The binder covers a largely hydrophobic surface of a DUF1838 domain-containing protein from Actinomycetes, where strands bearing aromatic side chains meet a long, proline-rich loop. It is a helical minibinder of 81 residues.

Target sequence: MVFRISGSVYANIPGDALKPDIPHGRKLFGIEGYNIRRLYRVPGTDRLHQLSRELVCYTDPGDPARVLREWANPLDGRTYPVVPINNDAVNFGPFPITPAFAGPPMRRLHDETVWTSDIAVHADYGATLGETFGLVGGVYTAQEMFEFQVDDREVAARTVPGEIPDGAMRVKVSWTRTAPWAPFMGLAESQVRGQLTYRALAWSLDSYADVEPWLRAEVEAHHPLYTAAPDEPGPSQNSWTSFHAKQLDKGTLSWAGWCAAHSRS

Starting binder: MSSEEIYEEVLDFYESLTDEDVEKVQKKNPLARNFLSIPIALGMAASSMSDEQQAQMFKRDMNKVKRLLESDDDDDDFFDD

Predicted complex (target, then binder):
Amino acid sequence: MVFRISGSVYANIPGDALKPDIPHGRKLFGIEGYNIRRLYRVPGTDRLHQLSRELVCYTDPGDPARVLREWANPLDGRTYPVVPINNDAVNFGPFPITPAFAGPPMRRLHDETVWTSDIAVHADYGATLGETFGLVGGVYTAQEMFEFQVDDREVAARTVPGEIPDGAMRVKVSWTRTAPWAPFMGLAESQVRGQLTYRALAWSLDSYADVEPWLRAEVEAHHPLYTAAPDEPGPSQNSWTSFHAKQLDKGTLSWAGWCAAHSRS
Amino acid sequence: MSSEEIYEEVLDFYESLTDEDVEKVQKKNPLARNFLSIPIALGMAASSMSDEQQAQMFKRDMNKVKRLLESDDDDDDFFDD
């Protein structure tokens, strides 16, 4: 199962912090990627996990198929390597193979079922990662809003207890996120007040083979782990905690130190 | 209570439901029949949820089902707790 993701990222600047160099509402990036997932049945039970990896590349704002490798900070004259959204692993569950969930409040619009899910992200990234984001007390905050749409024929499908259902359910998604500047932008170090606003659509694909050839080539060359979902449950990490854990394993840089070491004038 | 303990409570509850209980849930909320599409779609948001947020989401769902099974009427407060 693959959820293909396509969208844009914008600058959102408070009115008292407006700057000509980073205009409020400017599209900074395209985003192109996917979440690849599988259902994992716990052996000897009717319990499922949804195991996934999520990769979303930042792209040229004028050419969504051109993966952005570098970010030129207009304020400090430096160029930074771009780090994609790379969540590995993303675990969901366990949950039972039964059709008895109540679900969120849902509406019917014509022949589709629609619901929303709003998530307040509140994470303590500690001093090193928190300083990279310019966070007070090391706390990262973001807000995400999802709208899900499912064809009523998909809703009418009945789950058979004890069987792993076909994961080909067609879901359409609208996604909005507000979040701090990404560390690779160098904007927290430049003391630029503002946030990123992400606006994306997502939709179901049957398999990795249905992802566009240009995106598969990118993934296979640069992120080969993301061609498949995990085979078994493992620790969940988002792209920031995954990066931080990887650097700690190497006994090296904080995120800020990594950015400084990898940027160029 | 750990997210693992919450999940086990939730799983034990859903696994204890009889076919009659399941029919009652589906009659009172026909849209609940798509339960796997709800977890599958919510997996889009899983990278944004802590383990505790995920566990509490399922616990809130369990509590809604419990109230639905105790009610004799269709009841919209089913969604608000």

All structures and binding outcomes here come from computer prediction, and none from measurement. Each mutant carries swaps in the binder and is compared with the template, the best design so far.

## Mutant 1: two tyrosines

Problem: Does F35Y/S37Y hold onto the target as well as the starting design?

Solution: Yes, about as well, the model predicts. In the binder's central loop, Y35 rests against target F101 just as phenylalanine does. On helix 3, Y37 keeps serine's contact with target M169 and also reaches V150 and V155. The wider coverage brings no evident gain, and the template stays.

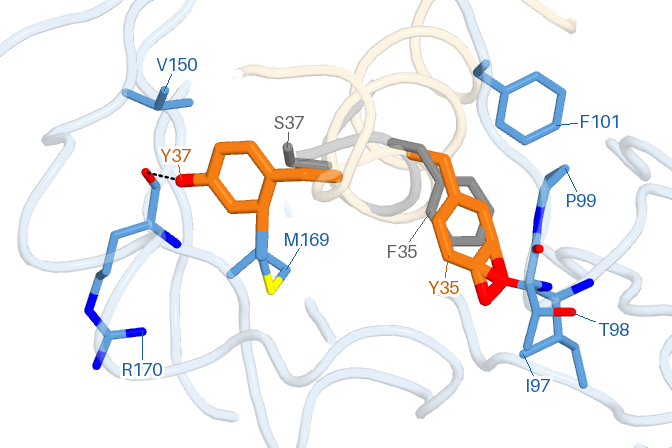
F35Y/S37Y, with old side chains in gray, new ones in orange, and target residues including F101, V150 and M169 in blue. Dashes in these pictures mark polar contacts in a single prediction; the discussion ignores those that don't recur across predictions.

## Mutant 2: rings in the loop

Problem: How does L31F/N34Y rate as a change to binding?

Solution: Beneficial, by prediction, and it becomes the template. Binder F31 keeps leucine's contact with target M106 and adds R108 and T113. Binder Y34 still touches target V155 and now hydrogen-bonds to T113 and D152. The larger rings plausibly anchor the loop across this patch, though their separate contributions are unknown.

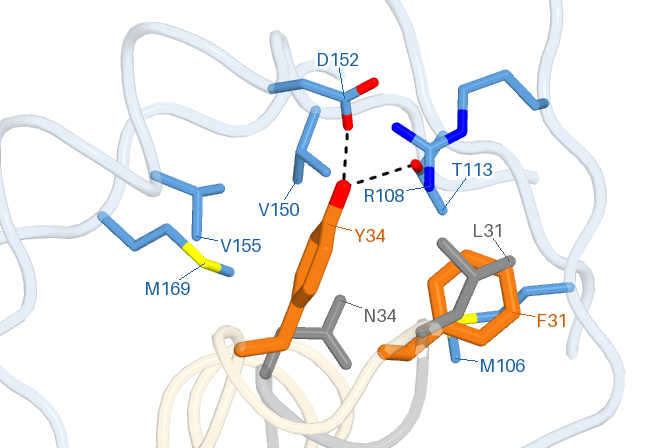
L31F/N34Y beside target M106, R108, T113, D152 and V155.

## Mutant 3: bulk and charge

Problem: Is the effect of E8W/E15Q/L42W/S47R on affinity positive, negative or null?

Solution: Strongly negative in the prediction, so the template stays. Both helix 1 swaps remove salt bridges to target R47. On helix 3, W42 leaves target W115 for F92, G103 and P104. Binder R47 replaces serine's hydrogen bond to target E54 with salt bridges to E54 and E144. Crowding around helix 3, or the lost pairings on helix 1, may outweigh these new bridges.

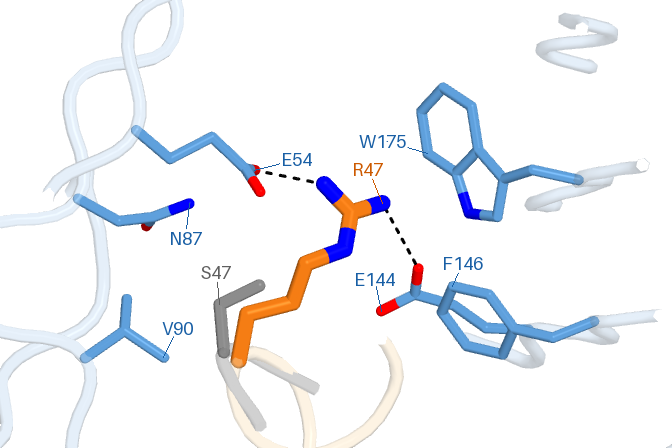
S47R among target E54, V90, E144, F146 and W175.

## Mutant 4: redistributing phenylalanines

Problem: If we swap in Y14F/Q26N/F35G/M44F, does the binder hold on any differently?

Solution: Not really; predicted binding is similar and the template stays. On helix 3, F44 keeps methionine's target partners F3, F148 and V173 and reaches others, including I5 and F146. Binder G35 gives up the target patch around I97, F14 loses target F101, and N26 hydrogen-bonds to the backbone of target P99. Gains and losses may cancel, or each may matter little.

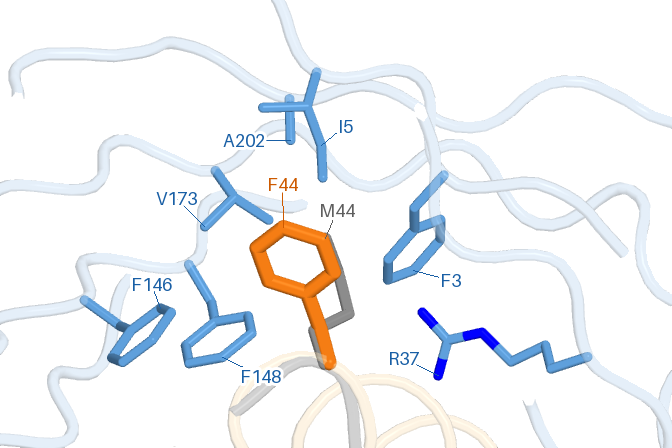
M44F with target F3, I5, F146, F148 and V173.

## Mutant 5: the outer helices

Problem: Would L11A/K64R be a step backward?

Solution: No, in computed binding it is more like standing still, and neither swap is kept. On helix 1, A11 retains target R47 but loses leucine's contacts with P94, F95 and P96, which suggests these are dispensable. On helix 4, R64 hydrogen-bonds to the backbone of target G103, as lysine does.

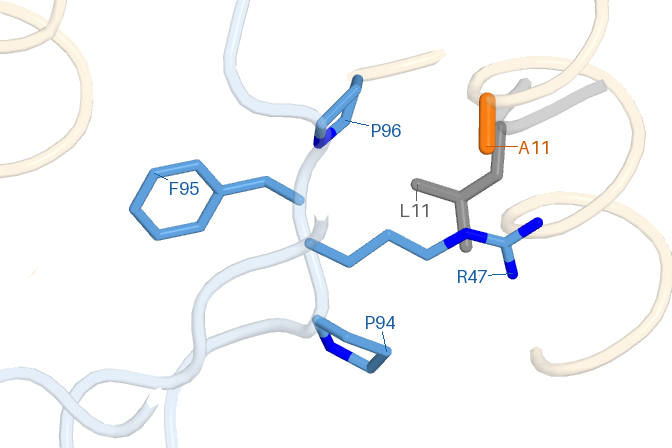
L11A facing target R47, P94, F95 and P96.

## Mutant 6: an acid and a methyl

Problem: Does F31E/G43A still hold onto the target as well as the template?

Solution: No, it is predicted to hold less well and is set aside. Binder E31 touches target M106 but loses the ring's contacts with R108 and T113, forming no salt bridge in return. On helix 3, A43 meets target Q50 in place of glycine's backbone hydrogen bond to target R37. Either loss could be responsible.

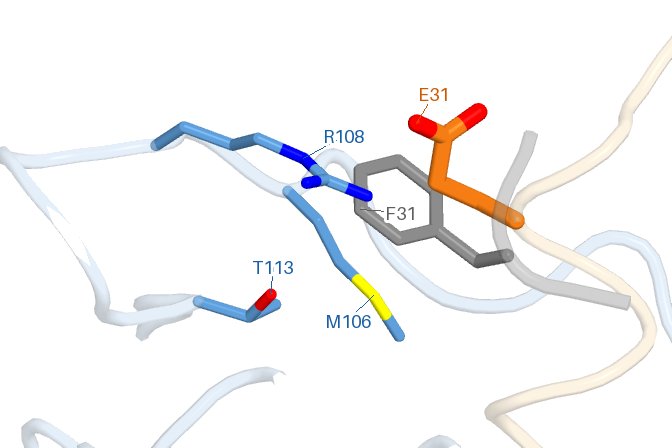
F31E near target M106, R108 and T113.

## Mutant 7: a charge reversal

Problem: How does E15R/I38V rate as a modification?

Solution: Most likely neutral for modelled binding, so the template stays. Binder position 15 trades a salt bridge with target R47 for one with neighbouring D46, so either charge finds a partner. On helix 3, V38 keeps target P104 and M106 while exchanging G103 for F101 and W115, a similarly nonpolar setting.

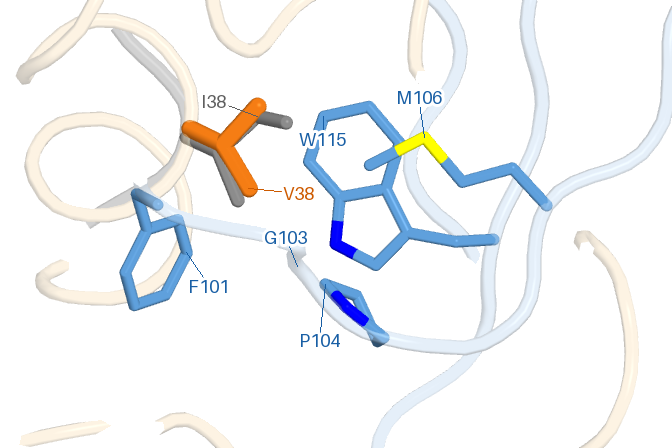
I38V amid target F101, P104, M106 and W115.

## Mutant 8: tryptophan and proline

Problem: Is the effect of F31W/M44P on affinity positive, negative or null?

Solution: Negative, as computed, and the template stays. Binder W31 loses target R108 but gains V150 and V155. Binder P44 keeps only target F3, giving up F148 and V173, and helix 1 loses touch with target P94. Proline lacks the backbone hydrogen that a helix uses and may distort helix 3, although the tryptophan could also contribute.

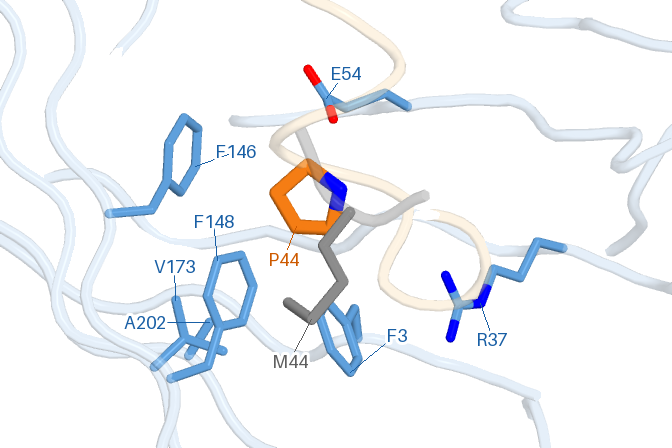
M44P with target F3, F146, F148 and V173.

## Mutant 9: along helix 3

Problem: With S37N/L42M swapped in, does the binder hold on any differently?

Solution: Yes, it is predicted to hold on better, and both swaps enter the template. Binder N37 keeps target M169, adds P165 and hydrogen-bonds to T159, which serine may be too short to reach. Binder position 42 shifts from target W115 to G103. The new bond and methionine's flexibility are both plausible causes.

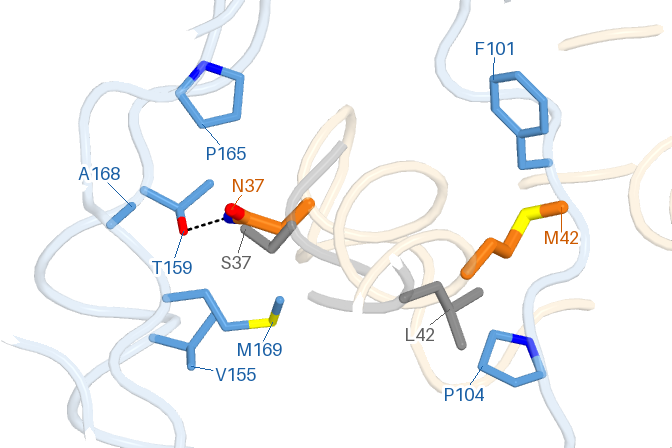
S37N/L42M beside target P104, T159, P165 and M169.

## Mutant 10: replacing tyrosines

Problem: Would Y14F/Y34G be a step backward?

Solution: Yes, predicted binding worsens greatly, and the template stays. Binder G34 makes a backbone hydrogen bond with target V155 but loses tyrosine's bonds to T113 and D152 and its packing against V150 and V155. Binder F14 retains target P96, T98 and F101. Since Y14F also appears in the neutral mutant 4, the missing ring at 34 is the likelier cause.

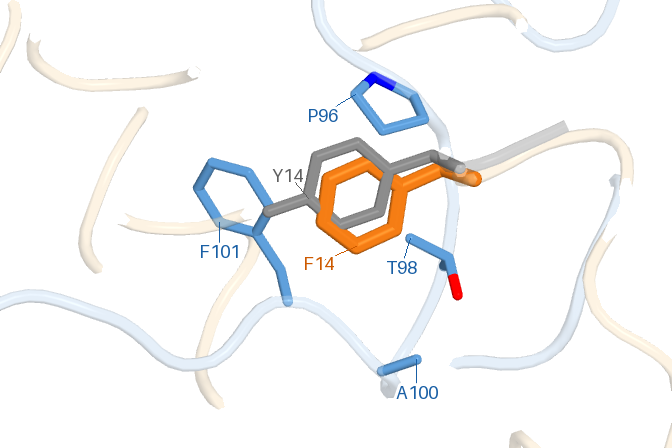
Y14F against target P96, T98, A100 and F101.

## Mutant 11: four loop neighbours

Problem: Does R33D/Y34F/F35G/L36T hold onto the target as well as before?

Solution: Yes, and even better in the prediction, making it the template. R33D removes a positive charge near target R108, which may ease repulsion, though it also ends a salt bridge to D152. Binder F34 gives up tyrosine's hydrogen bonds and lies against target M106, T113, V155 and M169. Binder G35 only grazes target P99, while T36 keeps target I97 and P165 but loses I164. No single swap can claim the gain.

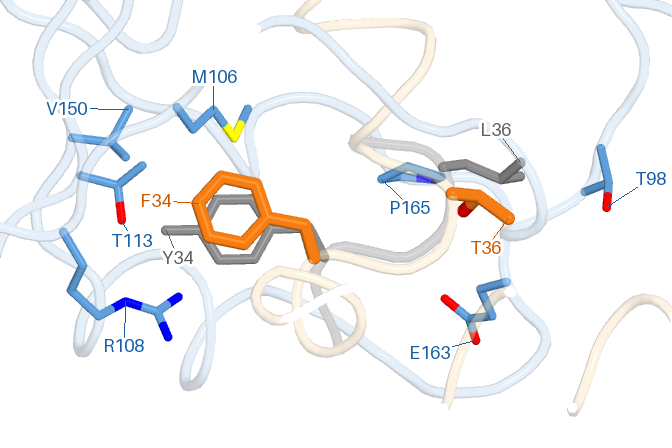
Y34F/L36T with target M106, T113, V150 and P165.

## Mutant 12: moving a proline

Problem: How does V25L/D33E/F34P/P39G rate as a change to binding?

Solution: Very harmful, according to the model, so it is dropped. Binder P34 keeps target V155 but loses M106, T113 and M169. On helix 3, G39 scarcely reaches target F95 and F101, where proline nestles. Binder L25 has less contact with target A100 than valine does, and E33 gains a salt bridge to target R158. Lost hydrophobic packing and altered backbone flexibility probably outweigh that bridge.

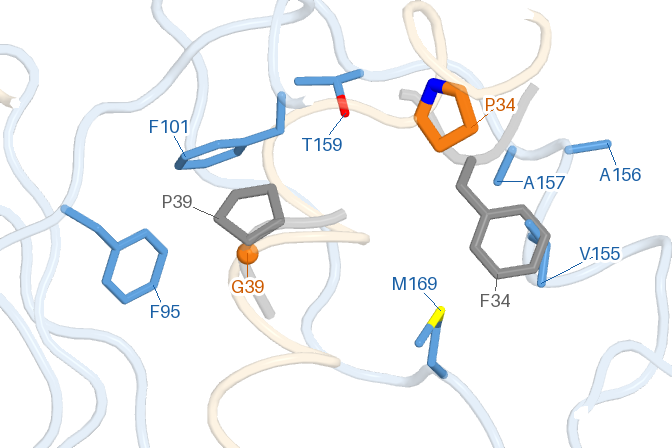
F34P/P39G near target F95, F101, V155, T159 and M169.

## Mutant 13: two hydroxyls

Problem: Is the effect of F34Y/D61T on affinity positive, negative or null?

Solution: About null, by prediction, and the template stays. Binder Y34 regains hydrogen bonds to target T113 and D152 but leaves M106. On helix 4, T61 stays against target F101 and loses aspartate's bonds to the backbone of A102 and G103. The polar gains and losses may offset each other.

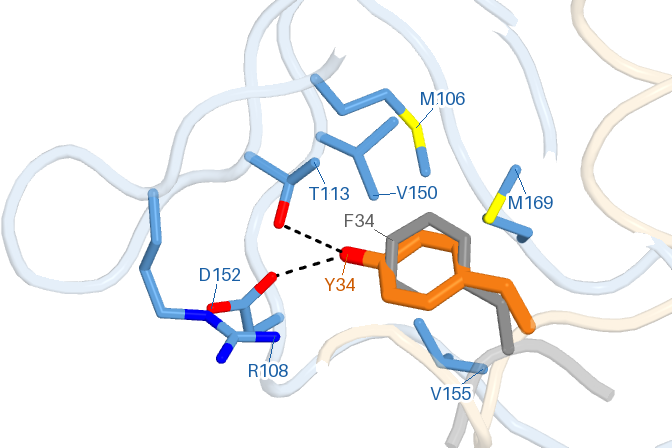
F34Y beside target T113, V150, D152, V155 and M169.

## Mutant 14: larger relatives

Problem: If we swap in F34Y/M44F/D61E/K64R, does the binder's hold change?

Solution: Not really; the modelled hold is much the same, and the template stays. Binder Y34 again bonds to target T113 and D152, while F44 trades target F148 for I5, F146, V173 and A202. Binder E61 preserves aspartate's hydrogen bonds, and R64 bonds to the backbone of target G103. The contacts do not explain why these additions bring no gain.

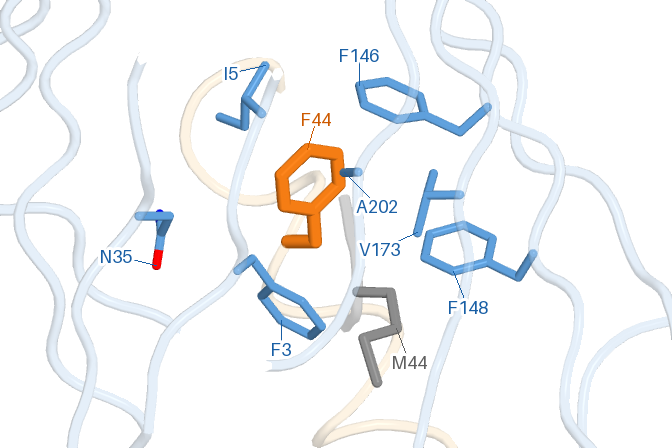
M44F among target F3, I5, F146, V173 and A202.

## Mutant 15: reshaping nonpolar positions

Problem: Would F31I/P39Y/A41G/V65D be a step backward?

Solution: Yes, a large one for predicted binding, and it is set aside. Binder I31 keeps only target M106, losing R107, R108 and T113. Binder Y39 spreads beyond target F95 and F101 to F92, G103 and P104, while G41 loses alanine's firm contact with target W115. Binder D65 turns a nonpolar contact with target A102 into a backbone hydrogen bond. Lost packing or crowding at 39 could account for the decline.

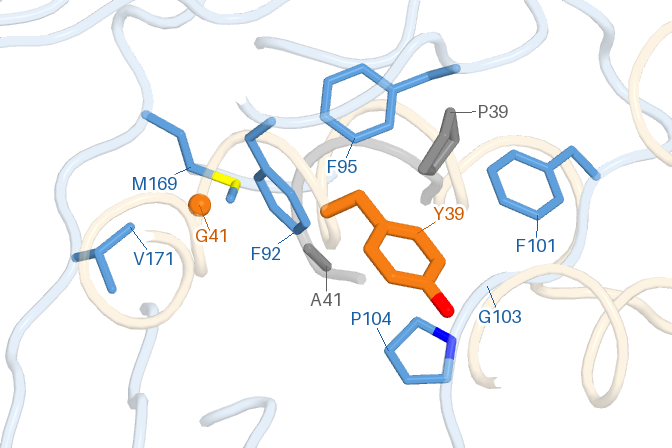
P39Y/A41G with target F92, F95, F101, P104 and M169.

## Mutant 16: leucine and serine

Problem: Does P39L/A41S hold onto the target as well as the template?

Solution: No, it is expected to hold less well, and the template stays. Binder L39 keeps target F95 and F101 and adds F92, and S41 still meets target W115. Elsewhere, binder N29 loses its bond to the backbone of target F101. Proline may help shape the start of helix 3, or serine's hydroxyl may suit its nonpolar surroundings poorly.

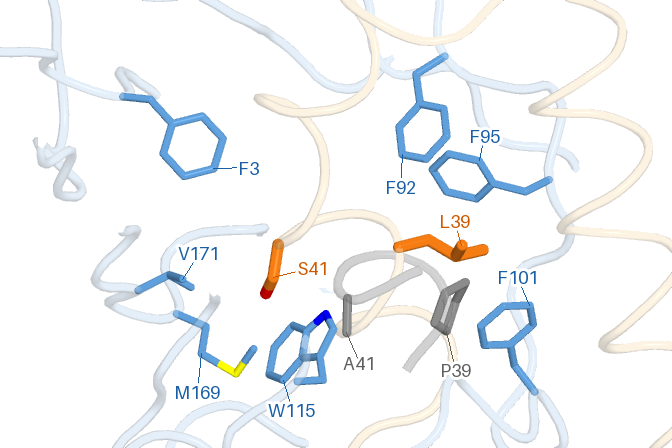
P39L/A41S near target F92, F95, F101 and W115, with the old binder laid onto the new pose.

## What the predictions favor

The best design is mutant 11, predicted to bind far better than the start, with a confidently modelled interface. Altogether it carries L31F/R33D/N34F/F35G/L36T/S37N/L42M.

Final binder: MSSEEIYEEVLDFYESLTDEDVEKVQKKNPFADFGTNIPIAMGMAASSMSDEQQAQMFKRDMNKVKRLLESDDDDDDFFDD

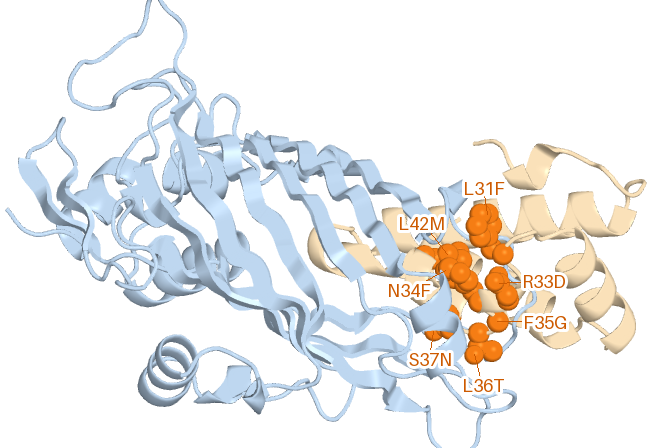
The whole final complex, with the target in pale blue, the binder in pale orange and side chains that differ from the start as orange spheres.

Because swaps come in groups, preferences at single positions are inferences. In the binder's central loop, the predictions favor phenylalanine at 31 and phenylalanine or tyrosine at 34, covering the target around M106, T113 and V155. Binder position 35 needs no side chain, and 33 may do better without a positive charge near target R108.

On helix 3, they favor asparagine at 37 to bond with target T159, proline at 39 against target F95 and F101, alanine at 41 against target W115, and flexible methionine at 42. Either methionine or phenylalanine at 44 suits the hydrophobic patch around target F3. Binder S47 and S48 supply small hydrogen-bonding groups to target E54 and E144, while binder Y14, N29, F58 and D61 line the target's proline-rich loop.

The predictions argue against removing the loop's rings at 31 or 34, replacing binder P39 or A41, putting proline at 44, or combining bulk at 42 and 47 with the loss of helix 1's acids. Extra contacts alone are a poor guide to better predicted binding.